# Designing an antibody Fv against an RNHCP domain-containing protein

The most distinctive residue of this site is a loop arginine, followed directly by a cysteine and a histidine. It belongs to an RNHCP domain-containing protein from Syntrophomonadaceae, and the binder is an antibody Fv. Every structure here is computed, and every change in binding is a model's judgement of a predicted interface, with nothing measured.

Target sequence: MLKPEGVKLSIQCPACKRSSEEYSWTMKTAAMFSIGEDTCPGVLQVMLATLDGEGEYFDGYRMVCPRCHNGVNFDEIQLPAEEEIRAYAEAAGEEYRNLWL

Starting design: VH: EVQLQESGPSLVKPSQTLSLTCSVTGDSITSDRWSWIRKFPGNKLEYMGYISYSGSTNYHPSLKSRISITRDTSKNQYYLQLNSVTTEDTATYYCARGDLDYWGQGTSVTVSS VL: DIVLTQSPATLSVTPGDSVSLSCRASQSVKMLLHWYQQKSHESPRLLIKYASSSESGIPSRFSGSGSGTDFTLSINSVETEDFGMYFCQQDLTPLFTFGGGTKLEIK

Predicted structure:
């Protein structure tokens, strides 16, 4: 399980206003919400699904800010620009895009 | 560039209150969360607690009865008060940001008669 | 409360040796395990986040592995500047905890 190298995508926490890398959001979120054999999709996957008009499959997705530790709903974040998300996803690769932890 | 700097007395007598200041430059304490950590003789680290961006605090249970973390957002400073100190509170005290990516240089505090 | 147990307490090596430092958690911390280096008279320096993700500027000879309860920091070909204390830290709970540390010293 590898952090995407050479690229980053920042997401601002709507509570504390601090921006953190998508990778940090995914690691913290998955650790807090994966229970037993029930795994949690990475934040990038949810963002891509939303851009593709398939966000309903992740309705109610909650995230945890890696800096302030607040839980936030995915629909509360300001998505980065679509072009930025898609460039990050391409650089991160298919294995990372489909990551479930 | 983010910098944190601890200040306060280096010697405190038993039963008194230890008061320390963390001065933050290059970042605002109204974002993120802000921690106090201490290192005992023998190199053991203890996470004491934090004050969050909202002013909410959370303290290590063993310290809860005698610790207070406060802030002054106009000075961009946050503070540690530790009441009723004993020689067991002798340590190097650090302030640190968020996910502990930036630390102050540390301030050595001795509790002695 | 999550206890992190580091072993060995002291590791004496010659520069050029490769070493592994262990951190074990009393319960699963999943991937939320971080590694710090602290040299004499310095503040701790973050090396590795999330068990295996190296921080910017950290030499490639440092690597981390593990998940759940068992974690390892590896240093391939130790250099003289690597001697000092190494700590693991969990951030699963809002109040972090640290391991007891491993001292890496010259033989």
């Amino acid at each position: 399980m590898l952090k995407p190298e050479g690229v980053k995508l920042s997401i601002q926490c709507p509570a504390c206003k601090r921006s953190s890398e998508e990778y940090s959001w995914t690691m913290k979120t998955a650790a807090m919400f994966s229970i037993g054999e029930d795994t949690c999709p990475g934040v990038l996957q949810v963002m891509l699904a939303t851009l593709d008009g398939e966000g309903e499959y992740f309705d109610g997705y909650r995230m945890v800010c890696p800096r302030c530790h607040n839980g936030v709903n995915f629909d509360e974040i300001q998505l980065p620009a679509e072009e930025e998300i898609r460039a990050y996803a391409e650089a991160a690769g298919e294995e990372y895009r489909n990551l479930w932890l | 560039e983010v910098q944190l700097q601890e200040s306060g007395p280096s010697l405190v007598k038993p039963s008194q209150t230890l008061s320390l200041t963390c001065s933050v430059t290059g970042d605002s304490i109204t974002s993120d969360r802000w921690s106090w950590i201490r290192k005992f003789p023998g190199n053991k680290l203890e996470y004491m607690g934090y004050i969050s961006y909202s002013g909410s605090t959370n303290y290590h249970p063993s310290l809860k009865s005698r610790i207070s973390i406060t802030r002054d957002t106009s000075k961009n400073q946050y503070y540690l008060q530790l009441n009723s100190v004993t020689t067991e509170d002798t340590a190097t005290y650090y302030c640190a940001r968020g996910d502990l990516d930036y630390w102050g240089q540390g301030t050595s505090v001795t509790v002695s008669s | 409360d999550i206890v992190l147990t580091q072993s060995p307490a002291t590791l004496s090596v010659t520069p050029g040796d490769s070493v592994s430092l262990s951190c074990r958690a009393s319960q699963s911390v999943k991937m939320l395990l971080h590694w710090y280096q602290q040299k004499s008279h310095e503040s701790p320096r973050l090396l590795i986040k999330y068990a295996s993700s190296s921080e910017s500027g950290i030499p490639s000879r440092f690597s981390g592995s593990g998940s759940g309860t068992d974690f390892t920091l590896s240093i391939n070909s130790v250099e003289t500047e690597d001697f000092g204390m190494y700590f693991c830290q969990q951030d699963l709970t809002p109040l972090f905890t640290f391991g007891g540390g491993t001292k890496l010293e010259i033989k």

Binder residues carry H: or L: for the heavy or light chain, numbered sequentially along each chain, and unprefixed residues belong to the target. The loop arginine is Arg67. At the start, the heavy chain faces it and Arg18, while the light chain lies against a helical stretch from Tyr23 to Met32. Each trial modifies the incumbent, the best design so far.

## 1. L:K30H and L:P94I

Following L:K30H and L:P94I, the binder is predicted to bind much less tightly than the starting design, which remains the incumbent.

L:Lys30 in CDR-L1 rests on Ala31 and hydrogen bonds to the backbone of Ala31 and Ser34, while L:Pro94 in CDR-L3 grazes His69. Histidine has less reach than lysine, and replacing proline frees a constrained backbone. Either could matter, but the variant has no reliable pose to show which.

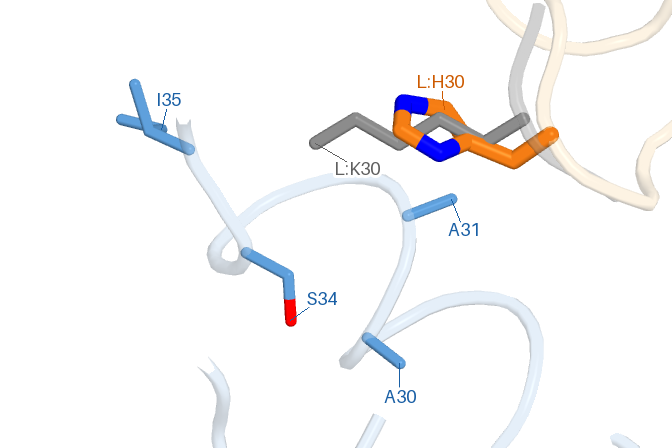
L:K30H beside Ala30, Ala31, Ser34 and Ile35, with the old side chain in gray, the new one in orange and target residues in blue. Each close-up shows one of several predicted models, with close polar atoms joined by dashes; only those that persist from model to model count as bonds in the text.

## 2. H:D99T and L:L92F

The affinity of the H:D99T, L:L92F variant probably sinks far below the incumbent's, and both mutations are dropped.

H:Asp99 in CDR-H3 brushes Pro66 and Arg67, and L:Leu92 in CDR-L3 lightly touches Lys28, Ala31 and Met32. The model cannot place the variant with confidence. Removing a negative charge beside an arginine and pushing a ring toward the helix are both plausible causes.

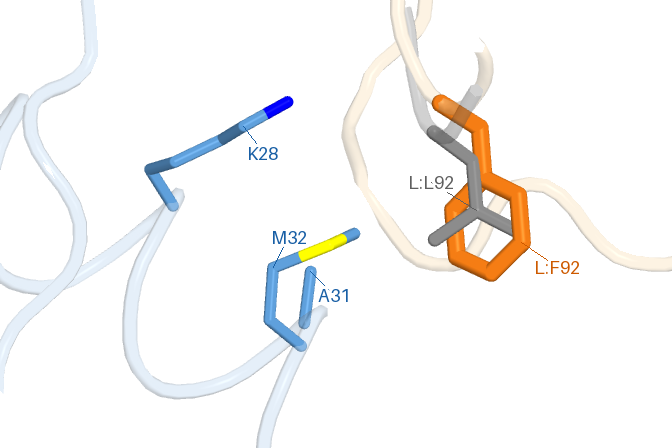
L:L92F with Lys28, Ala31 and Met32.

## 3. H:G98K

It seems from the model that H:G98K binds far less strongly than the incumbent, so glycine stays.

H:Gly98 in CDR-H3 just reaches Arg67. Lysine brings bulk and positive charge where there was no side chain, and no dependable pose emerges. Crowding, repulsion from Arg67 or lost backbone freedom could each explain this.

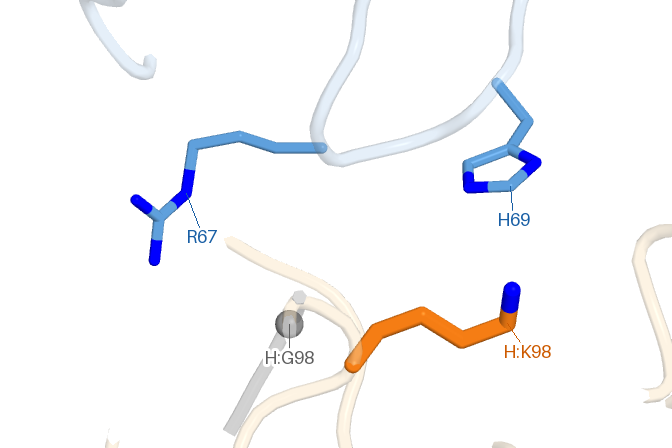
H:G98K laid onto the earlier design's pose, with Arg67 and His69.

## 4. L:L32Y and L:L92I

Predicted affinity following L:L32Y and L:L92I turns out much lower, and neither is kept.

L:Leu32 in CDR-L1 sits against Lys28 and Ala31, residues that L:Leu92 also skims. Tyrosine may be too large for this spot, or isoleucine's branch near the backbone may disturb CDR-L3. With paired mutations and an uncertain pose, these remain guesses.

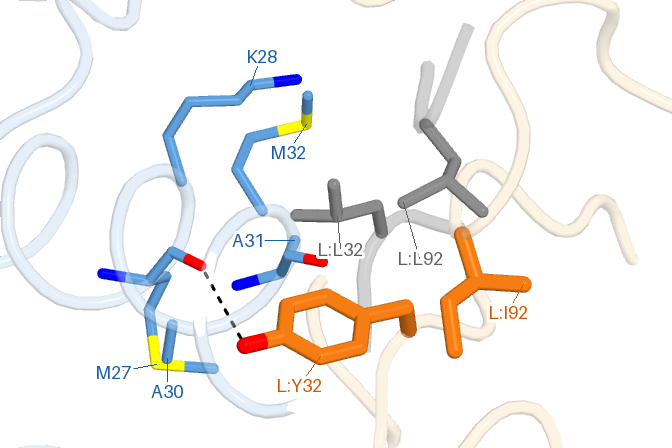
L:L32Y and L:L92I with Met27, Lys28, Ala30, Ala31 and Met32.

## 5. H:D27T, L:K30R and L:L32D

In the variant with H:D27T, L:K30R and L:L32D, the modelled interaction is greatly weakened, so the incumbent stands.

Threonine cannot maintain the salt bridge from H:Asp27 in CDR-H1 to Arg18. Arginine keeps the charge of L:Lys30 but alters its hydrogen-bonding geometry, and aspartate puts a charge where L:Leu32 offers nonpolar packing against Ala31. No convincing pose results, and the blame cannot be divided.

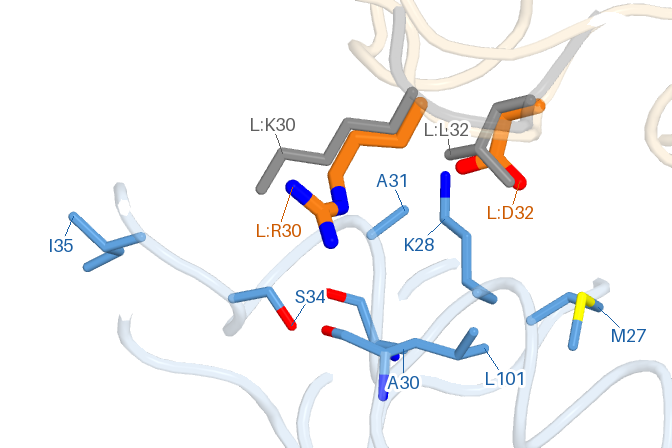
L:K30R and L:L32D laid onto the earlier design's pose, with target residues including Lys28, Ala31 and Ser34.

## 6. L:Y50A

Relative to the incumbent, L:Y50A sharply weakens the predicted association and is discarded.

L:Tyr50 in CDR-L2 lies across Tyr23, Ser24 and Met27. Aromatic rings pack well against tyrosine and methionine, and alanine's methyl group covers little of that area. The model no longer settles on a pose, which suggests that this packing helps anchor the light chain.

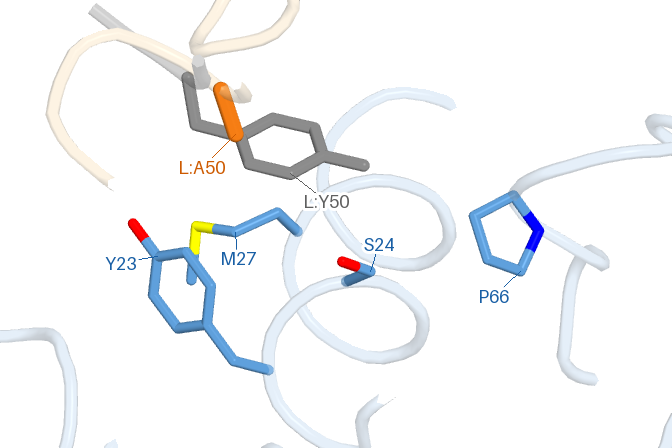
L:Y50A with Tyr23, Ser24, Met27 and Pro66.

## 7. H:S31V and L:K30H

Following H:S31V and L:K30H, the binder is expected to bind more tightly, and this variant becomes the incumbent.

H:Ser31 in CDR-H1 only grazes Cys16 and Arg18, whereas valine packs against Lys17 and Arg18, whose long hydrocarbon stems can suit a nonpolar partner. Next door, H:Asp32 gains a backbone-to-backbone hydrogen bond with Cys16, and H:Asp99 now packs against Arg67 and forms a salt bridge with it. L:His30 keeps the packing and backbone hydrogen bond at Ala31 but loses the bond to Ser34.

The new contacts point toward the heavy chain, although neither mutation is tested alone. Histidine is evidently tolerated here, which casts suspicion on L:P94I in trial 1.

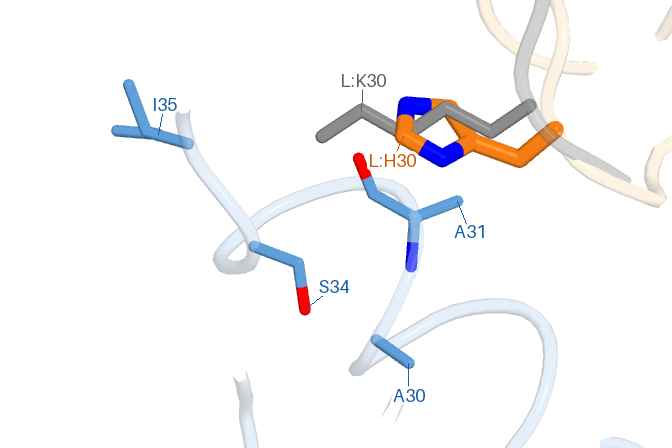
L:K30H with Ala30, Ala31, Ser34 and Ile35.

## 8. H:R33W

The H:R33W variant's affinity probably falls well below the incumbent's, so arginine is retained.

H:Arg33 in CDR-H1 leans on Arg67 and Cys68. Tryptophan packs against Cys68 and His69 and hydrogen bonds to the Cys68 backbone, but it leaves Arg67. Elsewhere, the H:Asp32 bond to Cys16 disappears, as does a hydrogen bond from H:Tyr53 to Asn70. The rigid ring may win its local contacts by displacing neighboring ones.

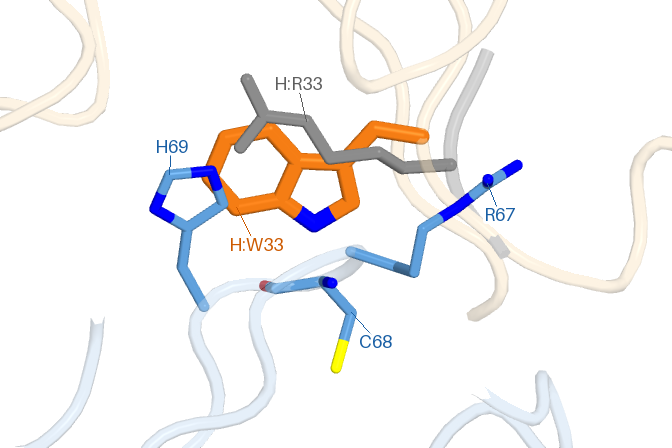
H:R33W with Arg67, Cys68 and His69.

## 9. L:Y50V

It appears from the prediction that L:Y50V binds less strongly than the incumbent, and tyrosine stays.

Valine still meets Tyr23 and Met27 but no longer reaches Ser24. L:Ser53 gains packing against Lys3 and L:Asp91 a hydrogen bond to His69, while L:Lys49 comes close to the like-charged Arg67. The loss is milder than with alanine, though on a different background, and both results fit a patch that rewards broad coverage.

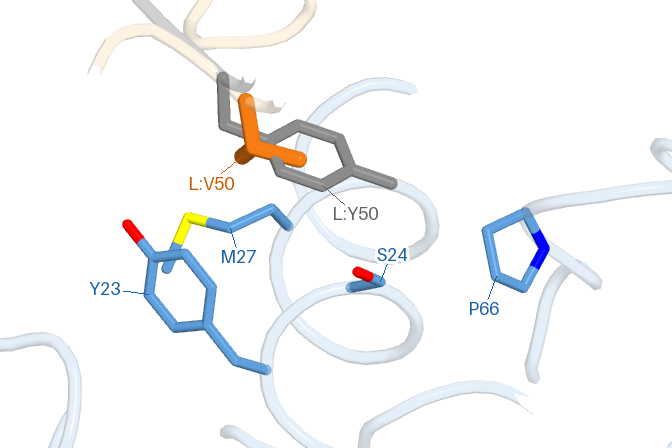
L:Y50V with Tyr23, Ser24, Met27 and Pro66.

## 10. H:R33A, H:G98R and L:L92V

Computed affinity following H:R33A, H:G98R and L:L92V turns out far lower, and all three are dropped.

The variant has no trustworthy pose. Alanine removes most of the side chain that H:Arg33 lays against Arg67 and Cys68. Arginine at H:98 repeats the bulk and charge of trial 3. L:Leu92 now hydrogen bonds to Lys28 through a backbone contact, which valine could keep in principle. The H:98 change is a natural suspect, but it is not isolated.

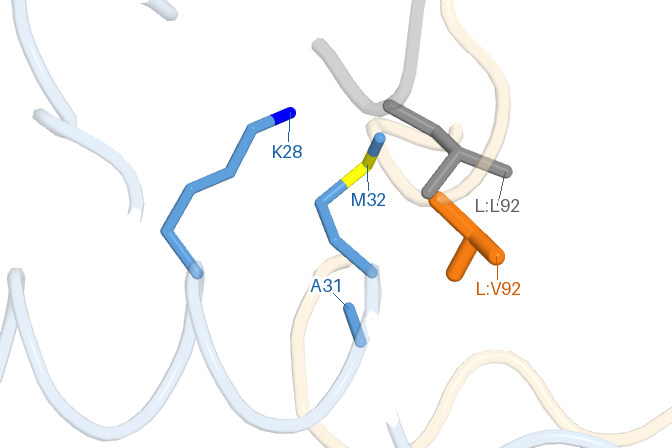
L:L92V with Lys28, Ala31 and Met32.

## 11. H:D101Y and L:T93L

In the variant with H:D101Y and L:T93L, the predicted interaction is weakened, leaving the incumbent in place.

H:Asp101 in CDR-H3 forms a salt bridge with Arg67, whereas tyrosine finds no lasting target contact. At L:93 in CDR-L3, leucine merely brushes His69, as threonine does. His69 gains a hydrogen bond from L:Asp91 and packing from L:Pro94, apparently too little to compensate. The missing salt bridge is the likeliest cause.

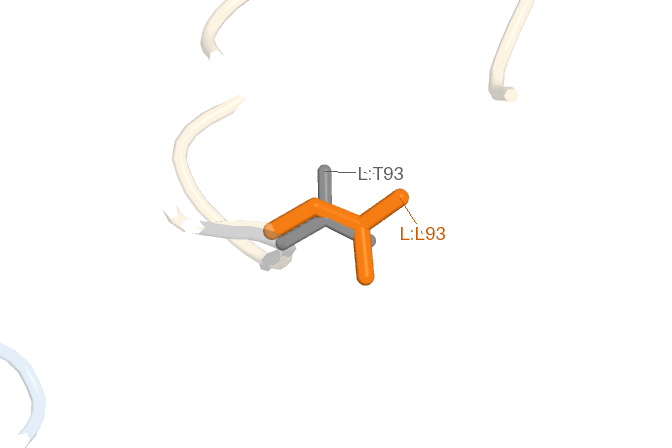
L:T93L, with no target residue close enough to be drawn.

## 12. H:T57S, H:N58G and L:L32V

Relative to the incumbent, H:T57S, H:N58G and L:L32V together strengthen the modelled association, and all three are carried forward.

Neither CDR-H2 position holds a steady target contact, before or after. L:Leu32 packs against Met27, Lys28 and Ala31, while the shorter valine only skims Met27 and Ala31. L:Asp91 gains a hydrogen bond to His69, and L:Pro94 packs against it.

A smaller residue may let the light chain settle differently. However, the L:Asp91 bond also appears in trials 9 and 11, so it cannot explain the gain by itself, and the CDR-H2 mutations may contribute indirectly.

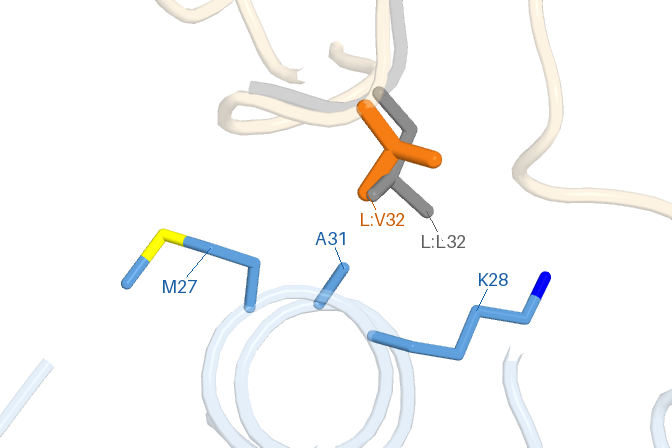
L:L32V with Met27, Lys28 and Ala31.

## 13. L:D91E

Following L:D91E, the binder is predicted to bind less tightly, so aspartate stays.

L:Asp91 in CDR-L3 makes a salt bridge and a backbone hydrogen bond with Lys28, plus a hydrogen bond to His69. Glutamate keeps the hydrogen bonds and packs against His69, but loses the salt bridge. H:Arg33 and L:Phe96 also gain packing on His69, while L:Pro94 leaves it and L:Leu92 leaves Met32. The charge is unchanged, so the extra methylene probably fits less well between Lys28 and His69.

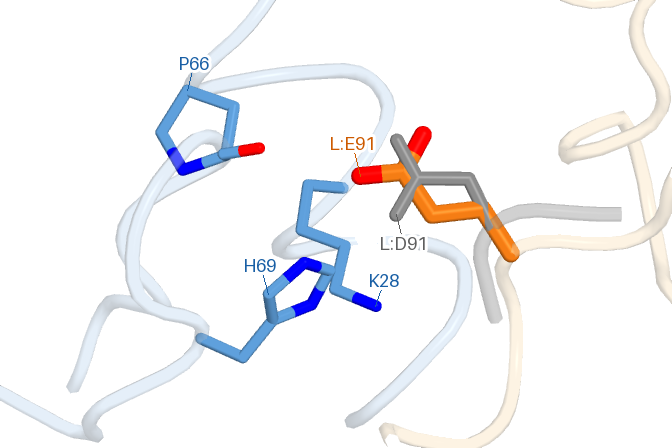
L:D91E with Lys28, Pro66 and His69.

## 14. H:S54D

The H:S54D variant's affinity probably rises above the incumbent's, and it takes over.

Neither serine nor aspartate at this CDR-H2 position touches the target consistently, and the only reported change is that L:Leu92 stops packing against Met32. The contacts do not explain the gain. Longer-range attraction to the site's basic residues is possible, but speculative.

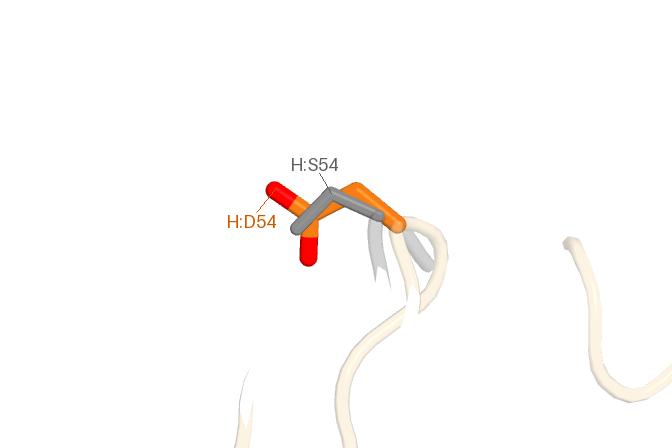
H:S54D, with no target residue near enough to be drawn.

## 15. H:D32Q and H:D101Y

It seems from the model that the H:D32Q, H:D101Y variant binds far less strongly than the incumbent, and both mutations are rejected.

H:Asp32 packs against Arg18 and Arg67, forms salt bridges with both, and bonds to Cys16 through its backbone. Neutral glutamine cannot make those salt bridges, and tyrosine removes the one from H:Asp101 too. No reliable pose remains. H:D101Y accompanies a smaller loss in trial 11, which suggests that H:Asp32 matters, though the backgrounds differ.

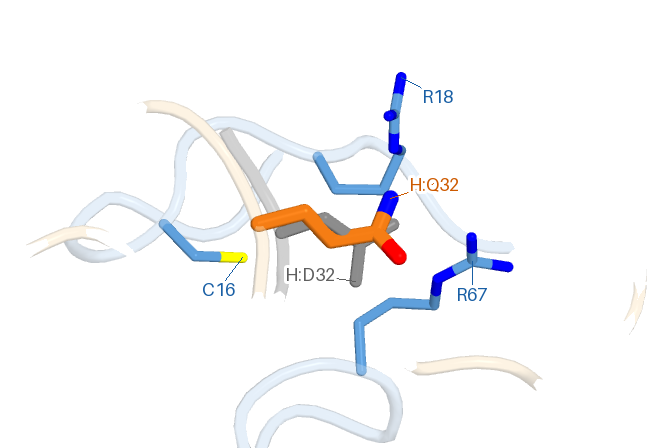
H:D32Q laid onto the earlier design's pose, with Cys16, Arg18 and Arg67.

## What this target wants

The best design comes from trial 14 and carries H:S31V, H:S54D, H:T57S, H:N58G, L:K30H and L:L32V. It is predicted to bind far better than the start, with a confidently modelled interface.

Final design: VH: EVQLQESGPSLVKPSQTLSLTCSVTGDSITVDRWSWIRKFPGNKLEYMGYISYDGSSGYHPSLKSRISITRDTSKNQYYLQLNSVTTEDTATYYCARGDLDYWGQGTSVTVSS VL: DIVLTQSPATLSVTPGDSVSLSCRASQSVHMVLHWYQQKSHESPRLLIKYASSSESGIPSRFSGSGSGTDFTLSINSVETEDFGMYFCQQDLTPLFTFGGGTKLEIK

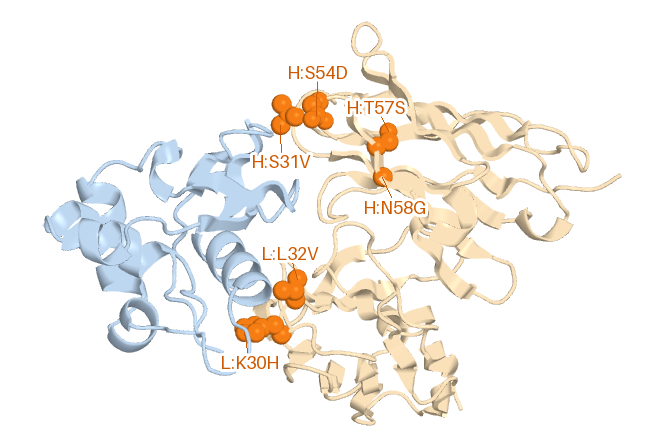
The whole final complex, with the target in pale blue, the binder in pale orange and side chains that differ from the start as orange spheres.

On the heavy chain, the predictions favor carboxylates around the arginines: H:Asp27 for Arg18, H:Asp99 and H:Asp101 for Arg67, and H:Asp32 for both. Beside them, nonpolar H:Val31 covers Lys17 and Arg18, flexible H:Arg33 rests on Cys68, and aromatic H:Tyr53 covers Ala15, Cys16 and Cys68.

On the light chain, they favor the broad ring of L:Tyr50 over Tyr23, Ser24 and Met27, with L:His30, compact L:Val32 and L:Leu92 around Ala31. L:Pro94 packs against His69. L:Asp91 is preferred to glutamate, and its hydrogen bonds to Lys28 and His69 persist in the final model, though its salt bridge does not.

The clearest things to avoid, each tested alone, are lysine at H:98, tryptophan at H:33, a small side chain at L:50 and the longer acid at L:91. The predictions also disfavor every variant that removes an aspartate facing Arg18 or Arg67, although those changes always come with other mutations.